Interviewer: The target is a PIN domain-containing protein from Candidatus Gottesmanbacteria.

Target sequence: MISIVDTDALIGLAKPDDPLHARAENIQKRLHDSSARFMLSPTTLAEFSLVGLQRLGVSGVKQTLAVILRSDSIVESVSNGDTRAAFMLYEKQTTKDNSFCDCVVMVLATRLHADCIFSFDQGYTKNGFMLAESFIKKRQ

Starting binder sequence: HDLDRRLDDDDDDDDFDDLDDDEGSKEAFAKKLIRKIRKLLKKIKQTSDPEIKRRYRARVARLFALLGLLFLFSPSFSSRRRRRRR

Predicted complex (target, then binder):
Amino acid sequence: MISIVDTDALIGLAKPDDPLHARAENIQKRLHDSSARFMLSPTTLAEFSLVGLQRLGVSGVKQTLAVILRSDSIVESVSNGDTRAAFMLYEKQTTKDNSFCDCVVMVLATRLHADCIFSFDQGYTKNGFMLAESFIKKRQ
Amino acid sequence: HDLDRRLDDDDDDDDFDDLDDDEGSKEAFAKKLIRKIRKLLKKIKQTSDPEIKRRYRARVARLFALLGLLFLFSPSFSSRRRRRRR
């Protein structure tokens, strides 16, 4: 089973006072207990390193990146083809529902046949992807 | 107040440079996190000011969150029961 991890989940997991922290930890534990493989895009790590500065500070970002890179999570390569496919998704949007980084996550989720996206962003469900919280509820 | 934010402990106890040495194993990194937690718990016991205690407890909570993130992505370093089959 494969779960693609997005920036908001990383912040929620790393920041105990985040409103989503308890939900993020429960999802992570339930996926782990189901032997999930956690995979990330390098664009997610880049986005986290910038967005996380305001939420976690420089040291919090460094600590979280160090943990991710020492874990068994997989940072998946993003090819030129993946990037172009992500841009096609991004360009077709008539509203600003998904960032370019979100589109890369969706391309990887498709190519890797991911069972869910570990995120709370409903933009993924509008594009036909399963969020991790919904995935674990169906498997109870 | 702004002085309380400057006195937030980012200055004193943040030396995570020790955590990214050439020893990249999960076990070594986890031990360094646990050592930091133990140091902070000792500071909590030594402090009578409830506001300073609260700040140290918040840092401890963050370090526990990082340990959770580290361990949930891998088999425990204390248990090795998976083996490859021929």

Designer: Every structure and every effect on binding here is computed, not measured in an experiment.

Interviewer: The first step changes the binder's F to Y at position 16, S to W at 25 and P to Y at 75. What do the old residues touch?

Designer: F16 rests on target Q63, P75 grazes target D72, and S25 has no regular partner. The variant is a poorer predicted binder. W25 reaches target R70, and Y75 lies against D72 with a backbone hydrogen bond, but Y16 loses Q63. That loss may outweigh the gains, though the mutations cannot be separated.

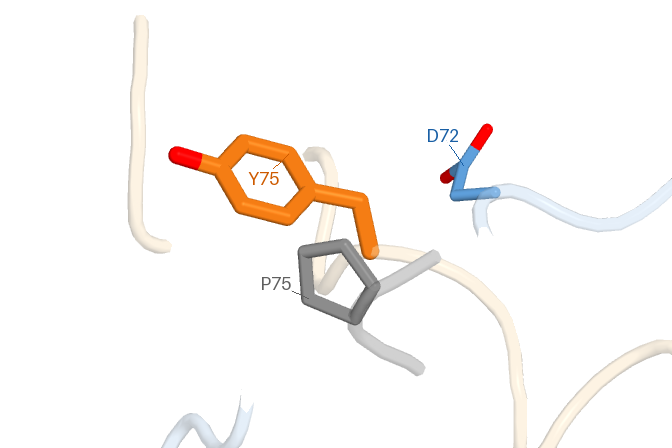
P to Y at position 75 near target D72, with the old binder laid onto the new pose, the old side chain gray, the new one orange and the target blue. Throughout, dashed lines are the polar contacts of just the one model drawn; some don't hold up in repeat predictions, and the text doesn't count them.

Interviewer: What about F to K at position 16, A to I at 65 and L to Y at 69?

Designer: F16 touches target Q63, helical L69 meets target V67, and A65 skims target L13, A14, P16, H21 and E25. This combination is predicted to bind more weakly, and no reliable pose emerges. Larger side chains at 65 and 69 might crowd the helix against the target.

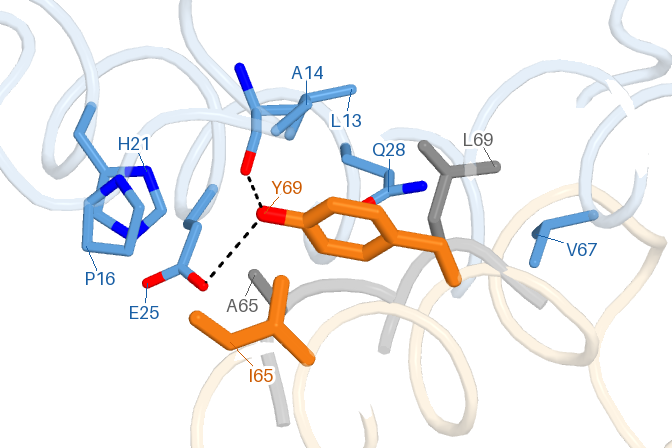
L to Y at position 69 and A to I at 65, with target residues including L13, A14, P16 and V67.

Interviewer: And L to I at position 66 alone?

Designer: L66 sits in the binder's third helix, against target Q63, T64 and V67. Isoleucine makes a poorer predicted binder, whose placement is uncertain. It branches close to the backbone, which may suit this helical site badly.

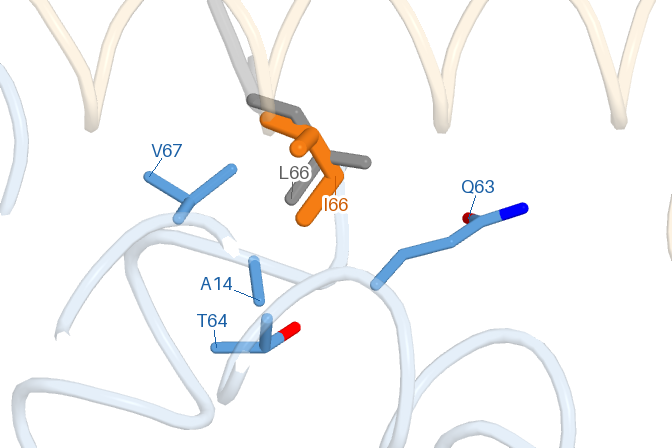
L to I at position 66, with target A14, Q63, T64 and V67.

Interviewer: What does D to G at position 20 do?

Designer: D20, in a loop, only brushes target R70. Predicted binding stays about the same. Glycine makes no lasting contact, so the aspartate probably contributes little. The starting design remains the parent sequence, the one each step builds on.

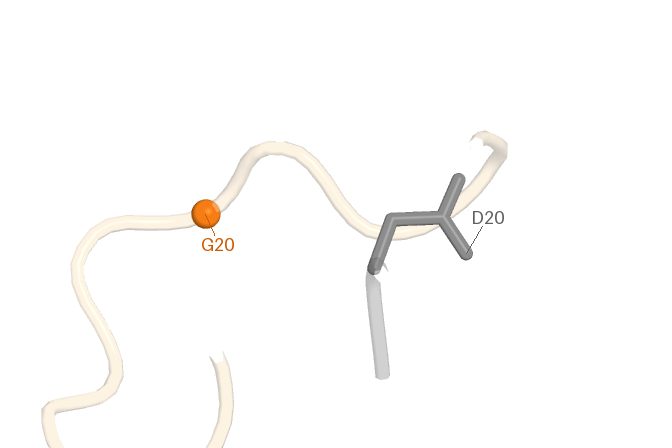
D to G at position 20, with the old binder laid onto the new pose and no target residue close enough to draw.

Interviewer: How about L to Y at position 72?

Designer: L72, late in the third helix, lies against target Q28 and H32, with a backbone hydrogen bond to H32. The variant is predicted to bind more tightly and becomes the parent sequence. Y72 spans Q28, K29 and H32, although that hydrogen bond goes and binder R62 leaves target P16. A broad ring with a polar tip plausibly covers these long polar side chains better.

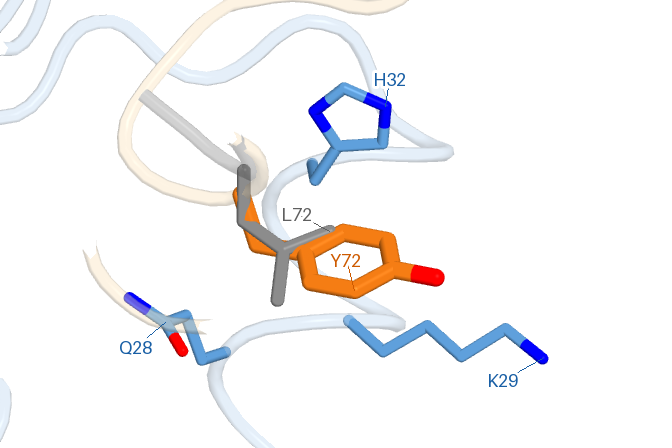
L to Y at position 72, with target Q28, K29 and H32.

Interviewer: Next is S to N at position 76.

Designer: This loop serine touches target H32 and D33 and makes backbone hydrogen bonds with H32 and S35. The prediction hardly moves, so serine stays. N76 keeps those bonds and adds one to D33, perhaps worth little where water competes for it.

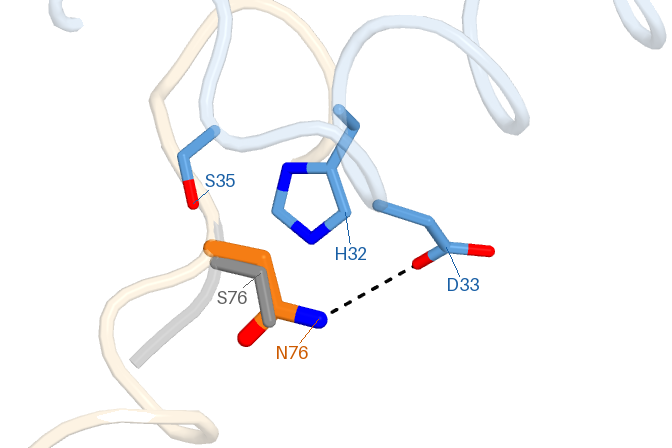
S to N at position 76, with target H32, D33 and S35.

Interviewer: Suppose we combine D to E at position 13, L to N at 33 and A to F at 61.

Designer: D13 has no stable contact, L33 grazes target V67, and A61 rests on target P16. The result is a poorer predicted binder. F61 still meets P16, while E13 and N33 hold nothing, and binder S76 loses its backbone bond with target H32. Putting polar asparagine in the second helix could disturb packing, as could the bulky ring at 61.

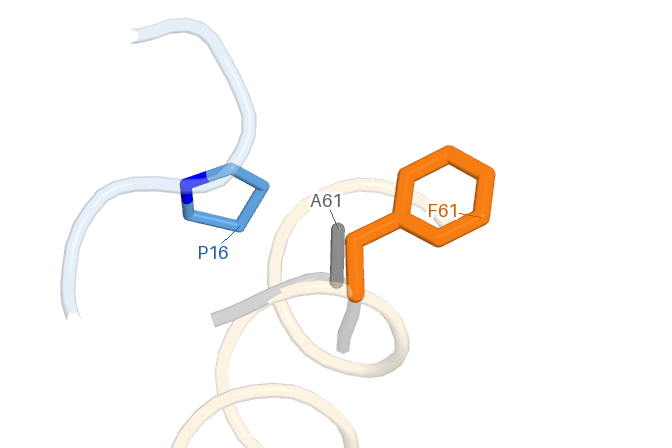
A to F at position 61, with target P16.

Interviewer: What if A to F at position 61 comes with Y to W at 72 and S to R at 76?

Designer: A61 touches target P16, Y72 covers target Q28, K29 and H32, and S76 bonds to H32 and S35. Together they are predicted to bind more weakly. The new rings keep the same partners, but R76 only skims H32 and S35, and binder F73 loses a backbone bond with target D72. Those lost bonds are a possible cause, though no single mutation can be blamed.

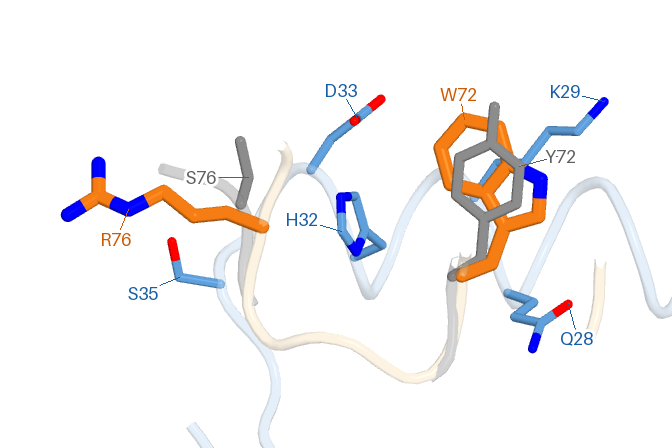
Y to W at position 72 and S to R at 76, with target Q28, K29, H32, D33 and S35.

Interviewer: How does L to M at position 69 fare?

Designer: L69 leans on target V67. Methionine gives a better predicted binder and is carried forward. M69 contacts target L13, A14 and T64 instead, suggesting that its flexible, unbranched chain reaches a largely nonpolar recess that leucine misses.

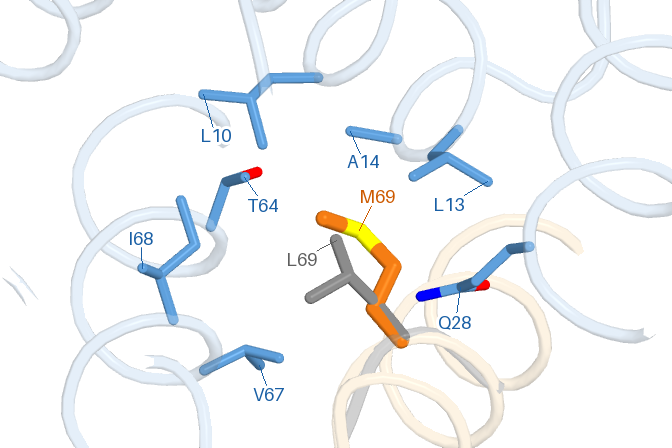
L to M at position 69, with target residues including L13, A14, T64 and V67.

Interviewer: Now take G to N at position 24, L to N at 66 and P to R at 75.

Designer: G24 has no regular partner, L66 meets target Q63, T64 and V67, and P75 touches target S35. This set is predicted to bind more tightly, so all three enter the parent sequence. N24 brushes target R70, N66 keeps only V67, and R75 makes a backbone hydrogen bond to target D72 while lying against target R37, despite their like charges. Binder S76 lets go of target H32. Replacing proline may let the loop settle better, but the contacts do not clearly explain the gain.

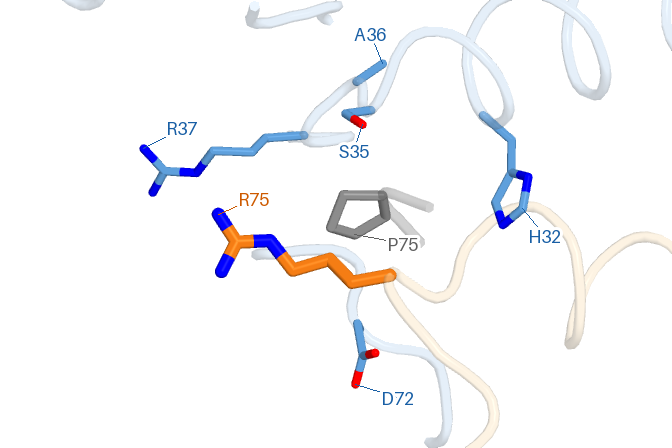
P to R at position 75, with target residues including S35, R37 and D72.

Interviewer: What happens with F to L at position 29?

Designer: F29, in the second helix, covers target A66, V67 and R70. Predicted binding is essentially unchanged, and the mutation is set aside. L29 still reaches V67 and R70, so a smaller hydrophobic side chain seems sufficient.

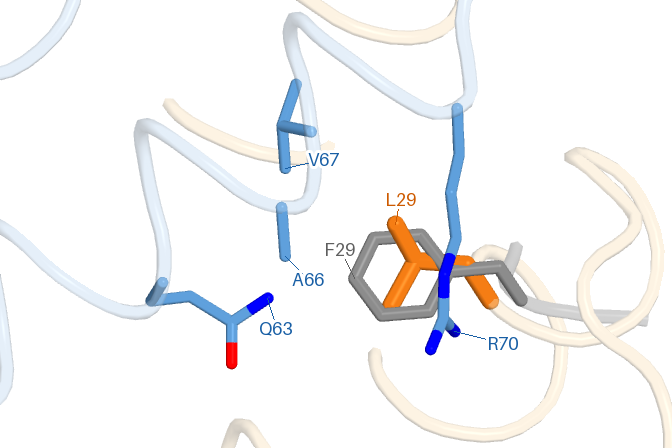
F to L at position 29, with target Q63, A66, V67 and R70.

Interviewer: And D to A at position 14?

Designer: D14 is a loop residue with no lasting hold on the target. The variant is neither a better nor a poorer predicted binder, so D14 stays. Alanine finds no partner either, and a new contact between binder F16 and target A66 apparently adds little.

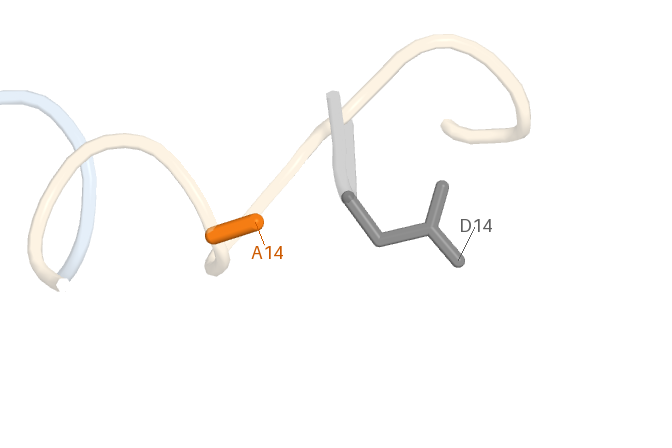
D to A at position 14, with the old binder laid onto the new pose and no target residue near enough to show.

Interviewer: What of L to I at position 33?

Designer: In this parent sequence, L33 just grazes target Q63. The two are predicted to bind about equally, and leucine stays. I33 has no consistent target contact, so this seems a mild swap at the edge of the interface.

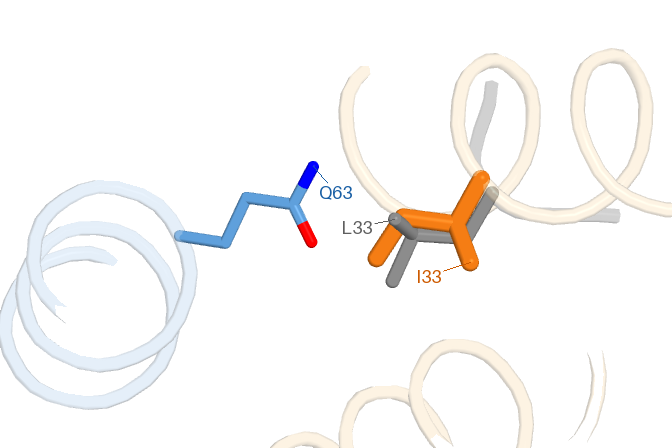
L to I at position 33, with target Q63.

Interviewer: Then comes F to R at position 73.

Designer: F73 nestles among target V5, L10, L13, Q28 and F38, and its backbone bonds to those of target D72 and S73. With arginine, the design is predicted to bind far more weakly and has no dependable pose. The likely reason is that a mostly hydrophobic pocket loses its ring and is offered a charge that is costly to bury.

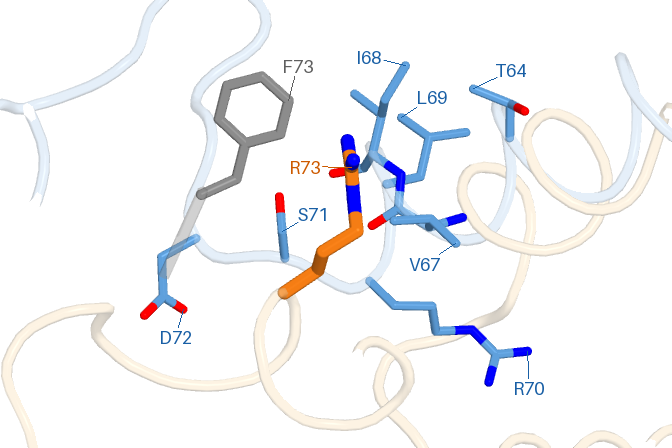
F to R at position 73, with the variant laid onto the earlier design's pose and target residues including V67, I68, S71 and D72.

Interviewer: How about L to E at position 19, F to L at 29 and G to K at 68?

Designer: L19 touches target A66, F29 covers target A66, V67 and R70, and G68 skims target Q28. This is a better predicted binder and becomes the parent sequence. E19 makes no stable contact, L29 keeps the same partners, and K68 forms a salt bridge with target E25. Binder N66 also gains a hydrogen bond to target T64, and binder M69 a backbone one to Q28. Since L29 alone changes little, the salt bridge is an appealing explanation, and lysine also favors a helix more than glycine does. Still, K68 is never tested alone.

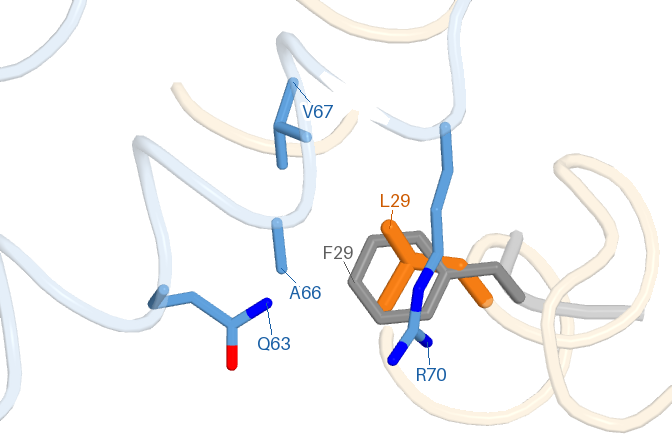
F to L at position 29, with target Q63, A66, V67 and R70.

Interviewer: What follows from D to Y at position 17, S to T at 48 and F to I at 71?

Designer: Loop residues D17 and S48 have no regular partners, while F71 lies against target H32. Predicted binding is much the same, and none is kept. Y17 brushes target R70, T48 stays clear, and I71 only grazes H32, hinting that the ring at 71 is dispensable.

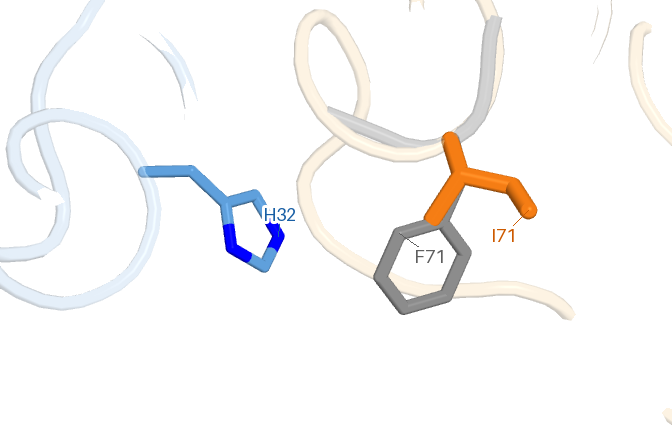
F to I at position 71, with target H32.

Interviewer: And D to Y at position 17 by itself?

Designer: D17 again starts without a lasting contact. The prediction shows no real change, so aspartate stays. Y17 does not settle on the target either, which probably explains why.

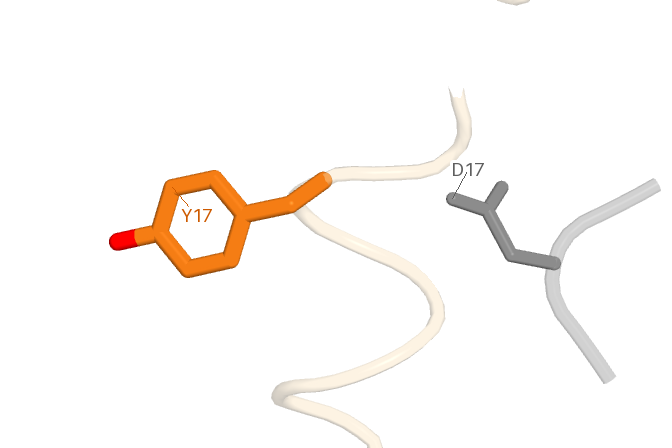
D to Y at position 17, with the old binder laid onto the new pose and no target residue within drawing range.

Interviewer: Which design comes out best overall?

Designer: The one carrying E19, N24, L29, N66, K68, M69, Y72 and R75. It is predicted to bind far more tightly than the start, with a confidently modelled interface.

Final sequence: HDLDRRLDDDDDDDDFDDEDDDENSKEALAKKLIRKIRKLLKKIKQTSDPEIKRRYRARVARLFANLKMLFYFSRSFSSRRRRRRR

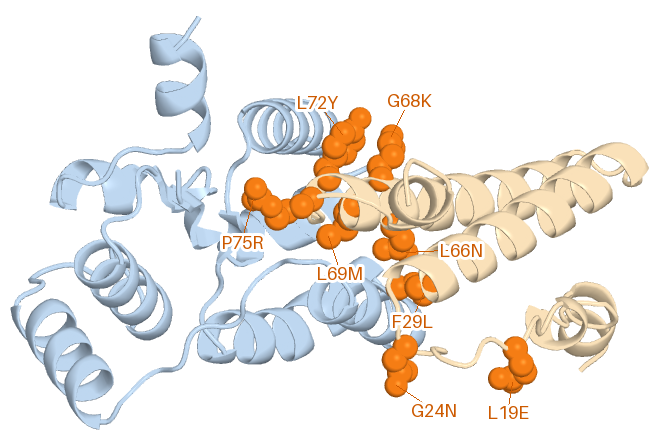
The whole final complex, with the target pale blue, the binder pale orange and side chains that differ from the start as orange spheres.

Interviewer: So what does this target want from a binder?

Designer: The predictions favor an interface built around the binder's third helix. F73 fills the hydrophobic pocket at target V5, L10, L13 and F38, flexible M69 reaches target L13, A14 and T64, and Y72 spreads over target Q28, K29 and H32. Those positions have the clearest support.

Around them, the predictions favor phenylalanine or leucine at 29 against target V67 and R70. They are also consistent with binder K68 and K26 pairing with target E25 and D72, and binder N66 and N24 hydrogen bonding to target T64 and R70, though none of these is isolated.

They argue against arginine at 73 and isoleucine at 66. Added bulk at 61 or 65 and replacements for F16 are suspect, but appear only in combinations. The loop mutations tried at 14, 17 and 20 offer little predicted gain.